# Substitutions in a minibinder against a Streptomyces molybdopterin-dependent oxidoreductase

Target sequence: MESRYQRSQAAEEVVFDCATSGPQQHRFEGPLLREVVLDAHPLFDVRRRKDRSRFVLAVSGGDGHRTVLAWAEIDADFGDAPVLLATRLDGRDLDTAGSRLVVPVDRCGARYVSAITHVWVGGWPVPA

Starting binder, 64 residues: MKTPEELAEEGYTLKDSMELAGNNVSVIAVEKNGEPIGELYFIKKSLKEKWIKEFEEADEKRRQ

Backbone model:
Amino acid sequence: MESRYQRSQAAEEVVFDCATSGPQQHRFEGPLLREVVLDAHPLFDVRRRKDRSRFVLAVSGGDGHRTVLAWAEIDADFGDAPVLLATRLDGRDLDTAGSRLVVPVDRCGARYVSAITHVWVGGWPVPA
Amino acid sequence: MKTPEELAEEGYTLKDSMELAGNNVSVIAVEKNGEPIGELYFIKKSLKEKWIKEFEEADEKRRQ
Repeated sequence: MESRYQRSQAAEEVVFDCATSGPQQHRFEGPLLREVVLDAHPLFDVRRRKDRSRFVLAVSGGDGHRTVLAWAEIDADFGDAPVLLATRLDGRDLDTAGSRLVVPVDRCGARYVSAITHVWVGGWPVPA
Repeated sequence: MKTPEELAEEGYTLKDSMELAGNNVSVIAVEKNGEPIGELYFIKKSLKEKWIKEFEEADEKRRQ
């Protein structure tokens, strides 16, 4: 039985430093990454905190950018960070530009991967 | 990080994907020796199809 629904989009106001442009302030909208994963039968046992804490997400963009999150950063029992797979930026749709990773707790923008192609979710080590 | 070709060459297998309504997210489970080790969540179905095609081509060559 498949899930027919995603959770409603969330919104995050972010402020981060950009080395070339200085401070940036934006509003992003999109699904929470944690909800996308939980809706799709994650391999970890959702009832067991120690199992969940061993998992890693590797986020890849079309330009070769890649970054890593521990699942615990975004899990509600742990870091509870509202990380988004953003589909809108400052009221504009990102369809052709592609989805953007938004990490509100970061002081810099280095983990804001553009044009996301896929996300790997699994335990250590990360093969893909 | 391994490419689809490298995964196929090393004997990993793929298992049924899951599609989420409303966001075009497609999922592939990756297994090794029958054990699931991770999942790939693709933002678009076309990106998943391309990735799978590359995997299947390499997997076919390995078994020849």

The site on this oxidoreductase combines a strand, T117 to G123, with a helix carrying V36, V37 and A40 and a loop carrying L43. The binder pairs with that strand: E39 and Y41 in its fourth strand, and I43 just beyond, make backbone hydrogen bonds to target V121, V119 and T117, respectively.

All structures and outcomes here are computed rather than measured, with each effect reflecting how a predicted interface is rated. Each step makes one substitution in the binder and is compared with the baseline, meaning the best design so far.

## Step 1: Y41S

Binder Y41 rests against target V37, A40 and V121, bridging the helix and the strand. Replacing it with serine is predicted to diminish binding, so tyrosine stays.

Serine keeps the backbone hydrogen bond to target V119 but loses all three packing partners. Binder V27 picks up target A40, which is apparently too little to replace a large ring.

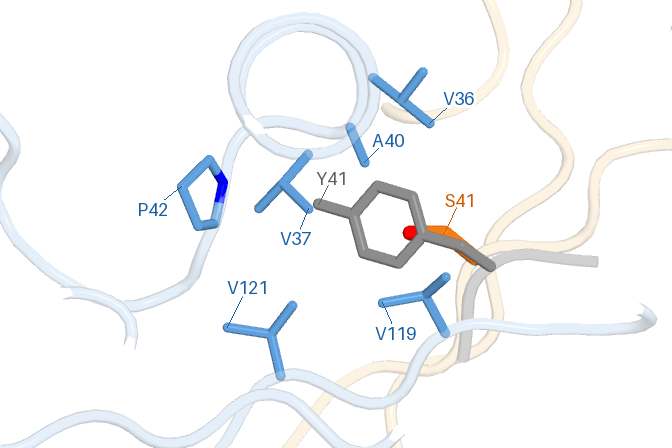
Y41S, with the old side chain in gray, the new one in orange, and target residues including V37, A40, V119 and V121 in blue. These views use one predicted model apiece and draw its polar contacts as dashes; some don't hold up in repeat predictions, and the text doesn't count them.

## Step 2: F42N

Next along the binder strand, F42 lies against target H118. Asparagine here is predicted to be damaging and is not kept.

The binder shifts, and N42 touches target I116 and T117 and hydrogen bonds to the backbone of both. Its contact with H118 is gone, and binder I43 loses target I116. The new polar bonds probably cannot make up for the lost packing.

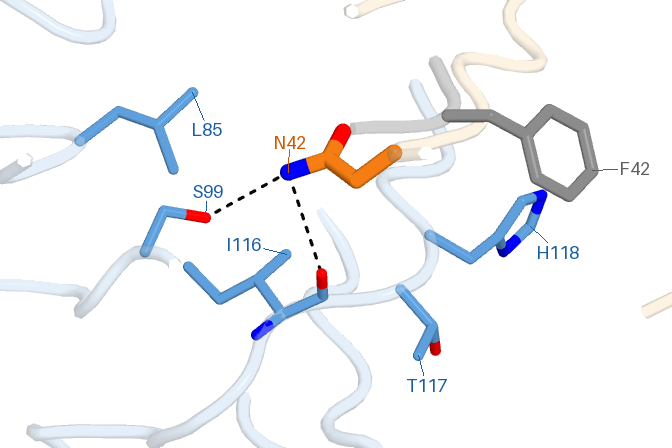
F42N, shown with target L85, S99, I116, T117 and H118.

## Step 3: N23Y

Binder N23 sits in a loop and has no consistent contact with the target. Tyrosine at this position is predicted to boost binding greatly, and N23Y enters the baseline.

The new side chain reaches target R7, S8, P31, V36 and D39 and hydrogen bonds to D39, while binder L20 gains a contact with target A40. The likely benefit is that a broad ring turns an idle loop position into an anchor away from the paired strands.

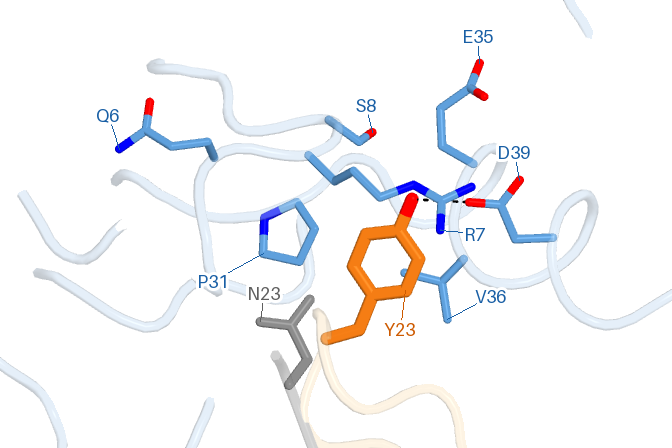
N23Y among target residues including R7, S8, P31, V36 and D39.

## Step 4: Y41I

Isoleucine replaces the binder ring that spans target V37, A40 and V121. The prediction is weaker binding, and the baseline keeps Y41.

The binder adopts a different pose, with I41 only grazing target T117 and H118 and no longer pairing with V119. Isoleucine is hydrophobic and suits strands, but its short, branched shape may not fill the space that tyrosine does.

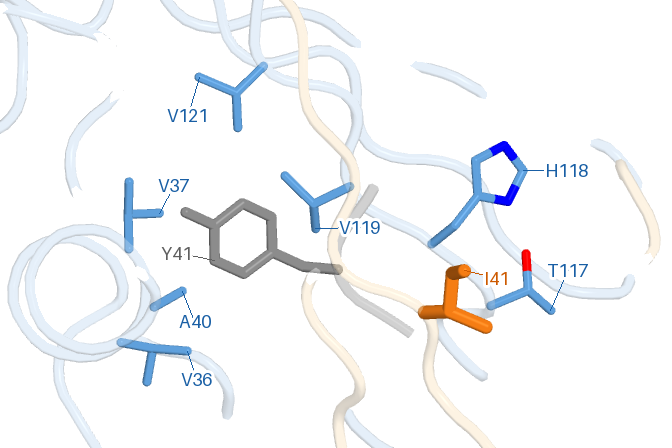
Y41I with target V36, V37, A40, T117, H118, V119 and V121.

## Step 5: F42Y

This substitution adds a hydroxyl to binder F42, the ring lying on target H118. It is predicted to be severely damaging, so phenylalanine remains.

Y42 still touches H118, while elsewhere binder V25 loses target V36. The hydroxyl may be awkward to accommodate, but the contacts do not explain so large an effect.

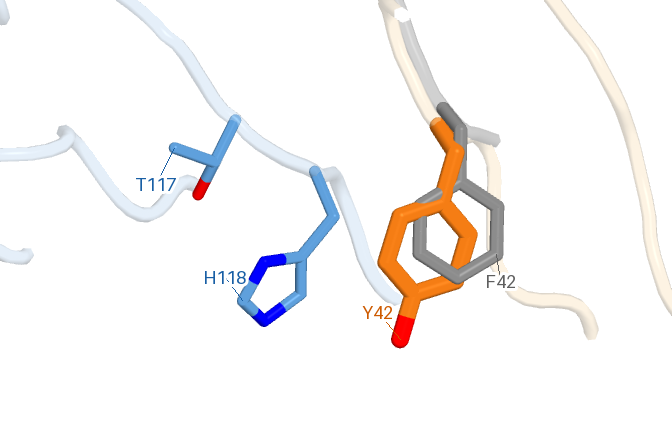
F42Y beside target T117 and H118.

## Step 6: Y41E

Glutamate puts a negative charge where binder Y41 meets target V37, A40 and V121. Predicted binding diminishes, and the substitution is dropped.

The binder docks differently, leaving E41 with only glancing contacts to target T117 and H118. A carboxylate is costly to remove from water, and two valines and an alanine presumably offer it little in return.

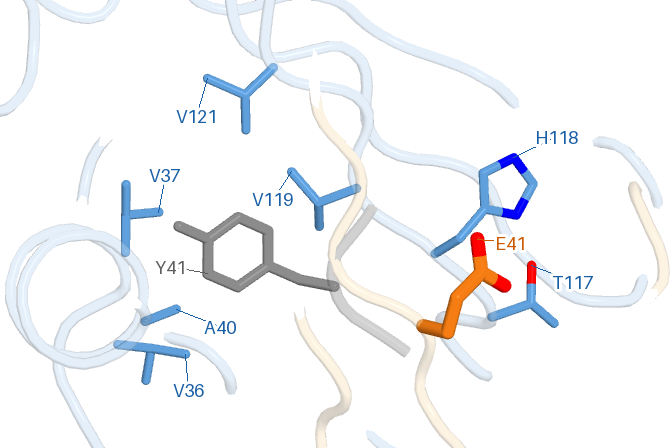
Y41E with target residues including V37, A40, T117, H118 and V121.

## Step 7: E35K

Binder E35, in the fourth strand, only brushes target P127. Reversing its charge with lysine is predicted to be tolerated, with no clear gain, so the baseline retains glutamate.

K35 has no stable target partner, although binder M18 now touches target H41. The position seems too peripheral for the sign of its charge to matter much.

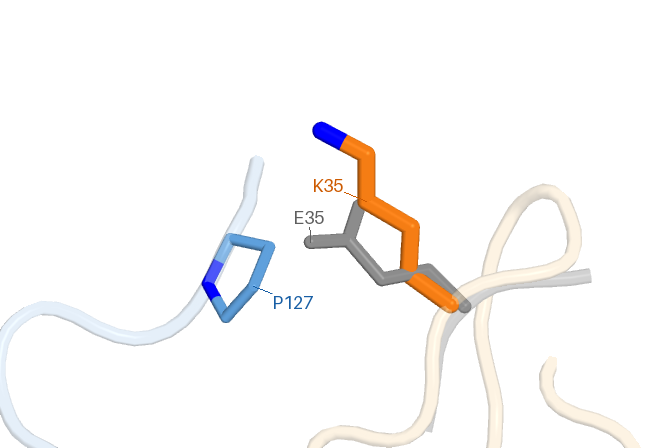
E35K, shown with target P127.

## Step 8: F42P

Proline takes the place of binder F42 and its ring contact with target H118. A large loss of binding is predicted, and F42 stays.

P42 touches target L85, I116 and H118, but in a different binder pose. Proline restricts the backbone and lacks an amide hydrogen, so it plausibly distorts the pairing strand as well as removing the aromatic surface.

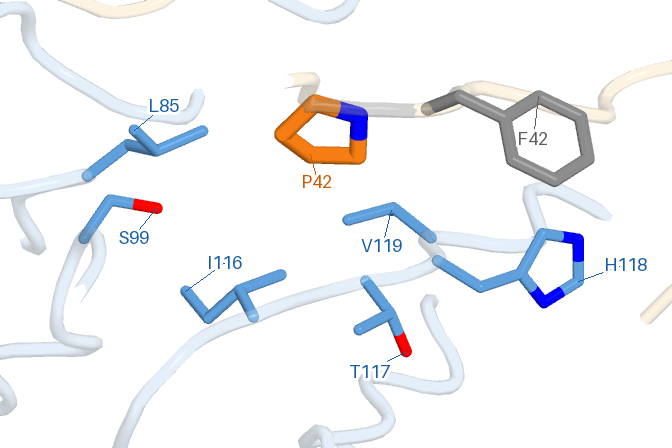
F42P with target residues including L85, I116 and H118.

## Step 9: Y23F

Binder Y23 contacts target R7, S8, P31, V36 and D39, with a hydrogen bond to D39. Removing its hydroxyl is predicted to leave binding about the same, and tyrosine remains in the baseline.

F23 sits against target S8, P31, E35, V36 and D39 without the hydrogen bond, and binder L20 also reaches D39. This suggests that the ring supplies most of the benefit at position 23.

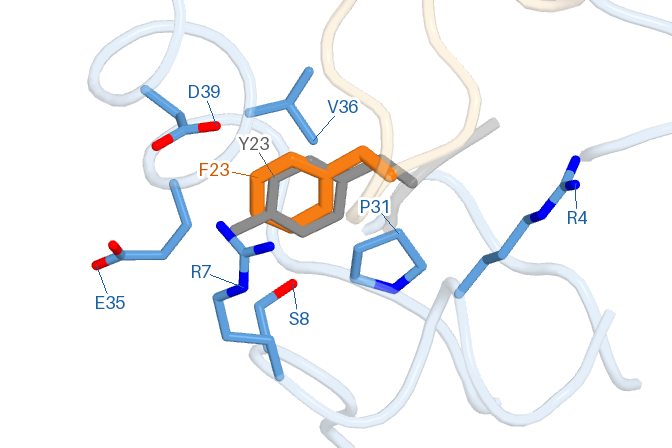
Y23F among target residues including S8, P31, E35, V36 and D39.

## Step 10: Y41P

Besides covering target V37, A40 and V121, binder Y41 pairs through its backbone with V119. Proline here is predicted to be highly damaging and is not carried forward.

The binder cannot be placed reliably on the target, so there are no new contacts to interpret. A reasonable inference is that losing both the aromatic ring and the backbone amide hydrogen undermines packing and strand pairing together.

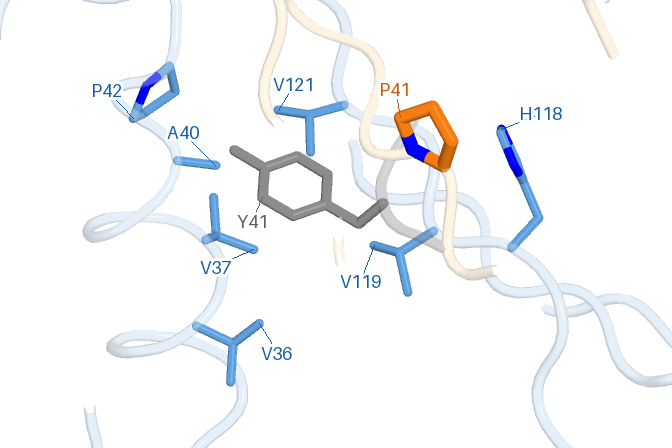
Y41P, shown with target residues including V37, A40, V119 and V121.

## Step 11: V25Y

Binder V25, in the third strand, leans on V36 of the target helix. Enlarging it to tyrosine is predicted to diminish binding sharply, so valine is retained.

Y25 keeps V36 and adds target L85, and binder Y12 gains target P127. These added contacts do not account for the loss. Crowding is one possibility, since tyrosine needs much more room than valine.

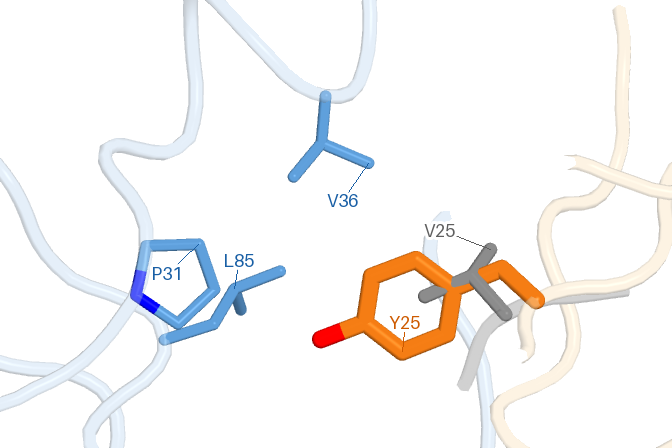
V25Y with target P31, V36 and L85.

## Step 12: L47K

From the binder's second helix, L47 touches target T117. Lysine in its place is predicted to be very damaging, leaving the baseline as it is.

The binder takes up another pose, in which K47 makes no lasting target contact. Leucine can cover the methyl group of a threonine, whereas lysine's charged tip favors water, so the substitution may remove a support at this end of the paired strands.

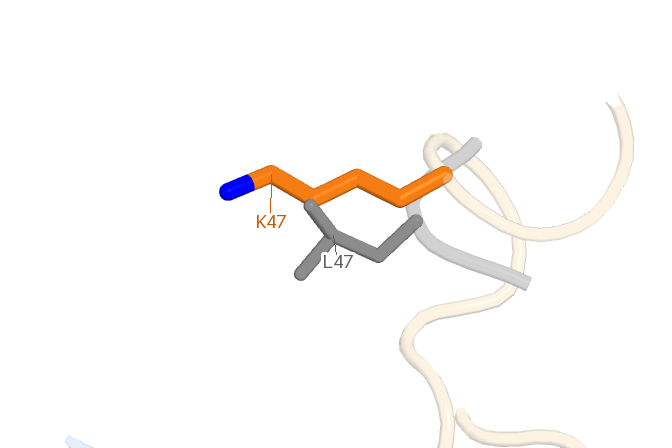
L47K with the old binder laid onto the new pose and no target residue close enough to be drawn.

## Step 13: E39Q

Binder E39 lies against target L43 and pairs through its backbone with V121. Glutamine is predicted to be advantageous, and E39Q joins N23Y in the baseline.

Q39 preserves both interactions and adds hydrogen bonds to the backbone of target A40 and H41. The likely reason is that its amide can donate hydrogen bonds to backbone carbonyls near the end of the target helix, which a charged glutamate of almost the same shape cannot do.

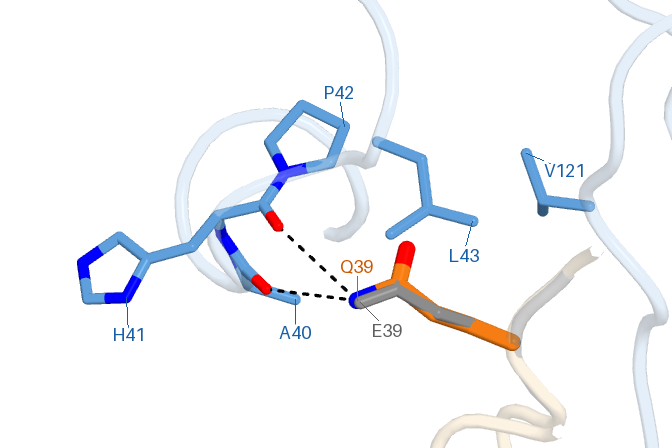
E39Q with target A40, H41, P42, L43 and V121.

## Step 14: Y23N

This step restores the starting asparagine where binder Y23 now touches target S8, P31, V36 and D39 and hydrogen bonds to D39. The reversal is predicted to diminish binding, so Y23 stays.

N23 touches only target P31, though binder Y41 gains a hydrogen bond to the backbone of target V37. Together with the phenylalanine result, this points again to the value of aromatic packing here.

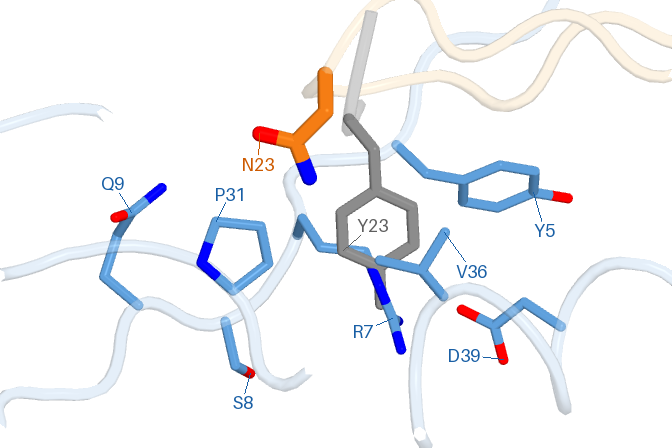
Y23N among target residues including S8, P31, V36 and D39.

## Step 15: L40H

Binder L40 rests on target W120, across the paired strands. With histidine, predicted binding falls steeply, and leucine is kept.

The pose shifts so that H40 takes over the target L43 contact and V121 backbone bond, while binder Q39 moves onto W120. Binder L20, V25 and V30 lose target A40, V36 and W120, respectively. It looks as though the strand slips out of register when a more polar ring replaces leucine.

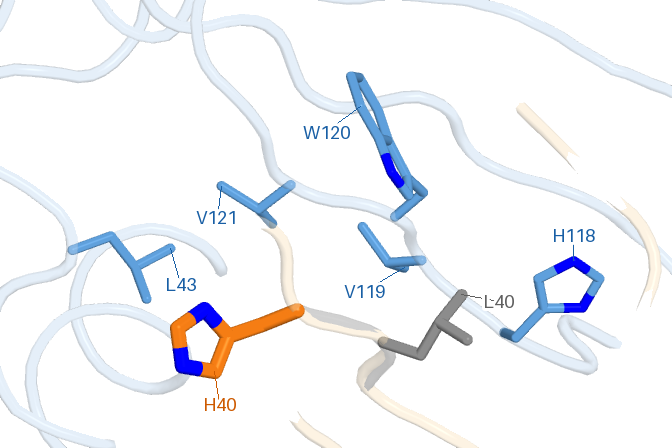
L40H with target L43 and H118 through V121.

## Step 16: V27L

In the binder's third strand, V27 makes only marginal contact with target A40. Leucine is predicted to be tolerated without being an improvement, so the baseline keeps valine.

L27 also just skims A40. The extra carbon apparently finds little more surface to cover.

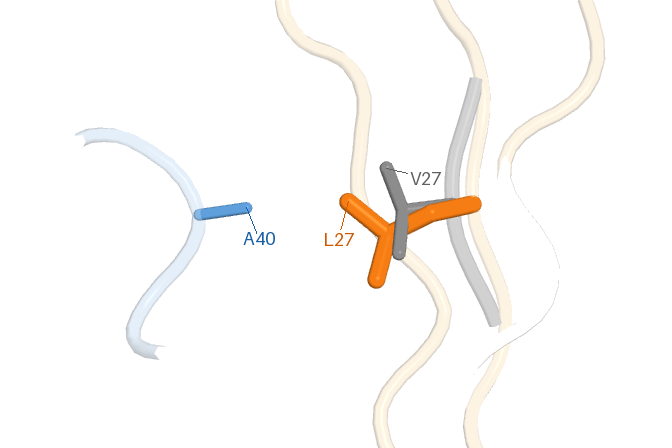
V27L beside target A40.

## Step 17: L40W

Tryptophan replaces binder L40 at its contact with target W120. This is predicted to be strongly damaging and is not adopted.

The binder shifts, with W40 meeting target P42, L43, F44 and V121 and pairing with the V121 backbone. Binder Q39 again moves to W120, Y23 trades target S8 for R7, and V25 and V30 lose their contacts with V36 and W120. Since histidine and tryptophan produce similar slips, ring shape may matter more here than polarity.

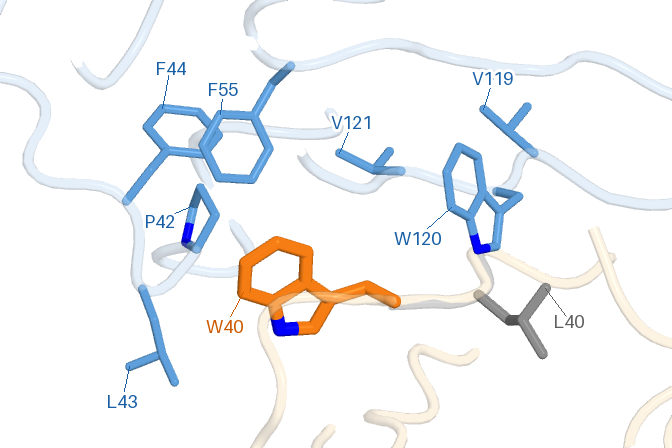
L40W with target residues including P42, L43, F44, W120 and V121.

## Step 18: I43P

Binder I43, in the loop after the fourth strand, currently touches target L85, S99 and T117 and shares a backbone hydrogen bond with T117. Proline is predicted to boost binding, and I43P is added to the baseline.

P43 settles against target S99 and I116, giving up the T117 bond. Binder K44 gains a hydrogen bond to the backbone of target D95, while binder V27 and L40 gain packing with target A40 and H118, respectively. Unlike positions 41 and 42, this one lies outside the strand, where proline's rigidity may hold the loop in a useful shape.

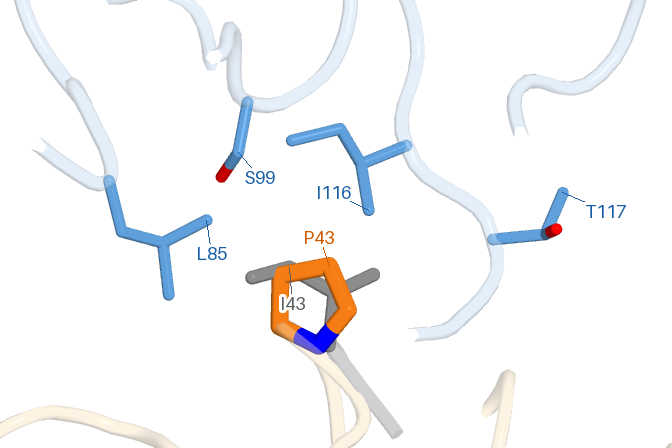
I43P with target L85, S99, I116 and T117.

## Step 19: Y41I

Isoleucine returns to position 41, now alongside Q39 and P43. In this baseline, binder Y41 contacts target V36, V37, A40 and V121. The substitution is again predicted to be damaging, and tyrosine stays.

This time I41 retains the V119 backbone bond and touches V36 and V37, but it misses A40 and V121, and binder Q39 loses target L43. Even with that backbone bond intact, isoleucine seems too small to span the site.

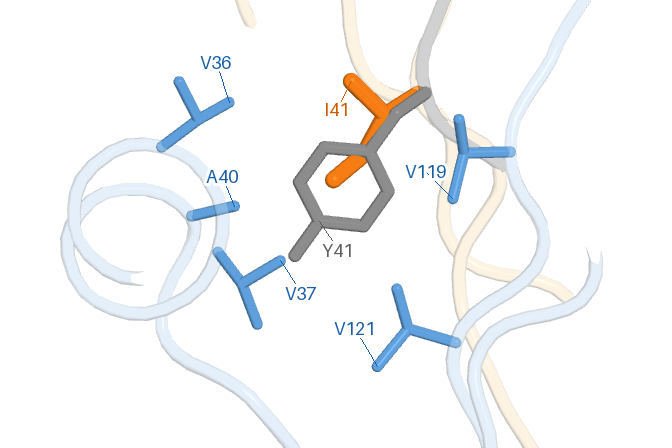
Y41I with target V36, V37, A40, V119 and V121.

## The design with N23Y, E39Q and I43P

The best design overall carries these three substitutions. It is predicted to bind far better than the starting binder, and its interface is modelled with confidence.

Final sequence: MKTPEELAEEGYTLKDSMELAGYNVSVIAVEKNGEPIGQLYFPKKSLKEKWIKEFEEADEKRRQ

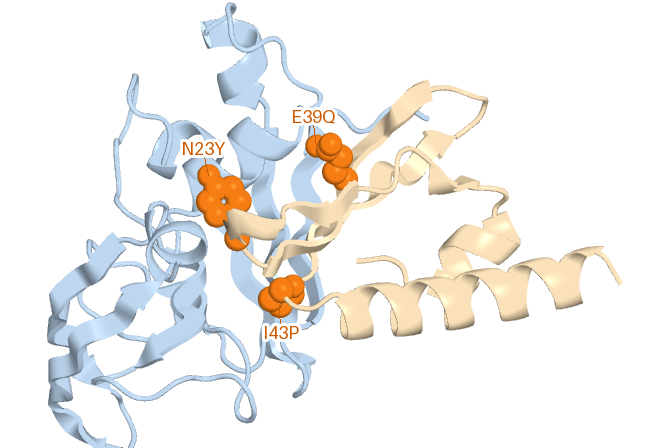
The whole final complex, with the target in pale blue, the binder in pale orange, and the side chains changed by N23Y, E39Q and I43P as orange spheres.

## What this target wants from a binder

The predictions favor a binder strand paired with target V119 and V121 and held in register by well-fitted side chains. Binder position 39 does better with glutamine, an amide that can bond to the target backbone, than with glutamate. Position 40 favors leucine against target H118 and W120, position 41 a tyrosine spanning the helix and V121, and position 42 phenylalanine against H118.

Around that strand, they favor an aromatic ring at binder position 23, either tyrosine or phenylalanine, over target P31, V36 and D39. They also favor a compact valine at 25, proline in the loop at 43, and leucine at 47 against target T117. Binder positions 27 and 35 each tolerate the one alternative tried.

The changes to avoid, according to these predictions, are proline within the strand at 41 or 42, smaller or charged residues at 41, asparagine or even an added hydroxyl at 42, histidine or tryptophan at 40, tyrosine at 25, and lysine at 47. New contacts are most promising when the existing pose survives, since every substitution that moves the binder here is predicted to diminish binding.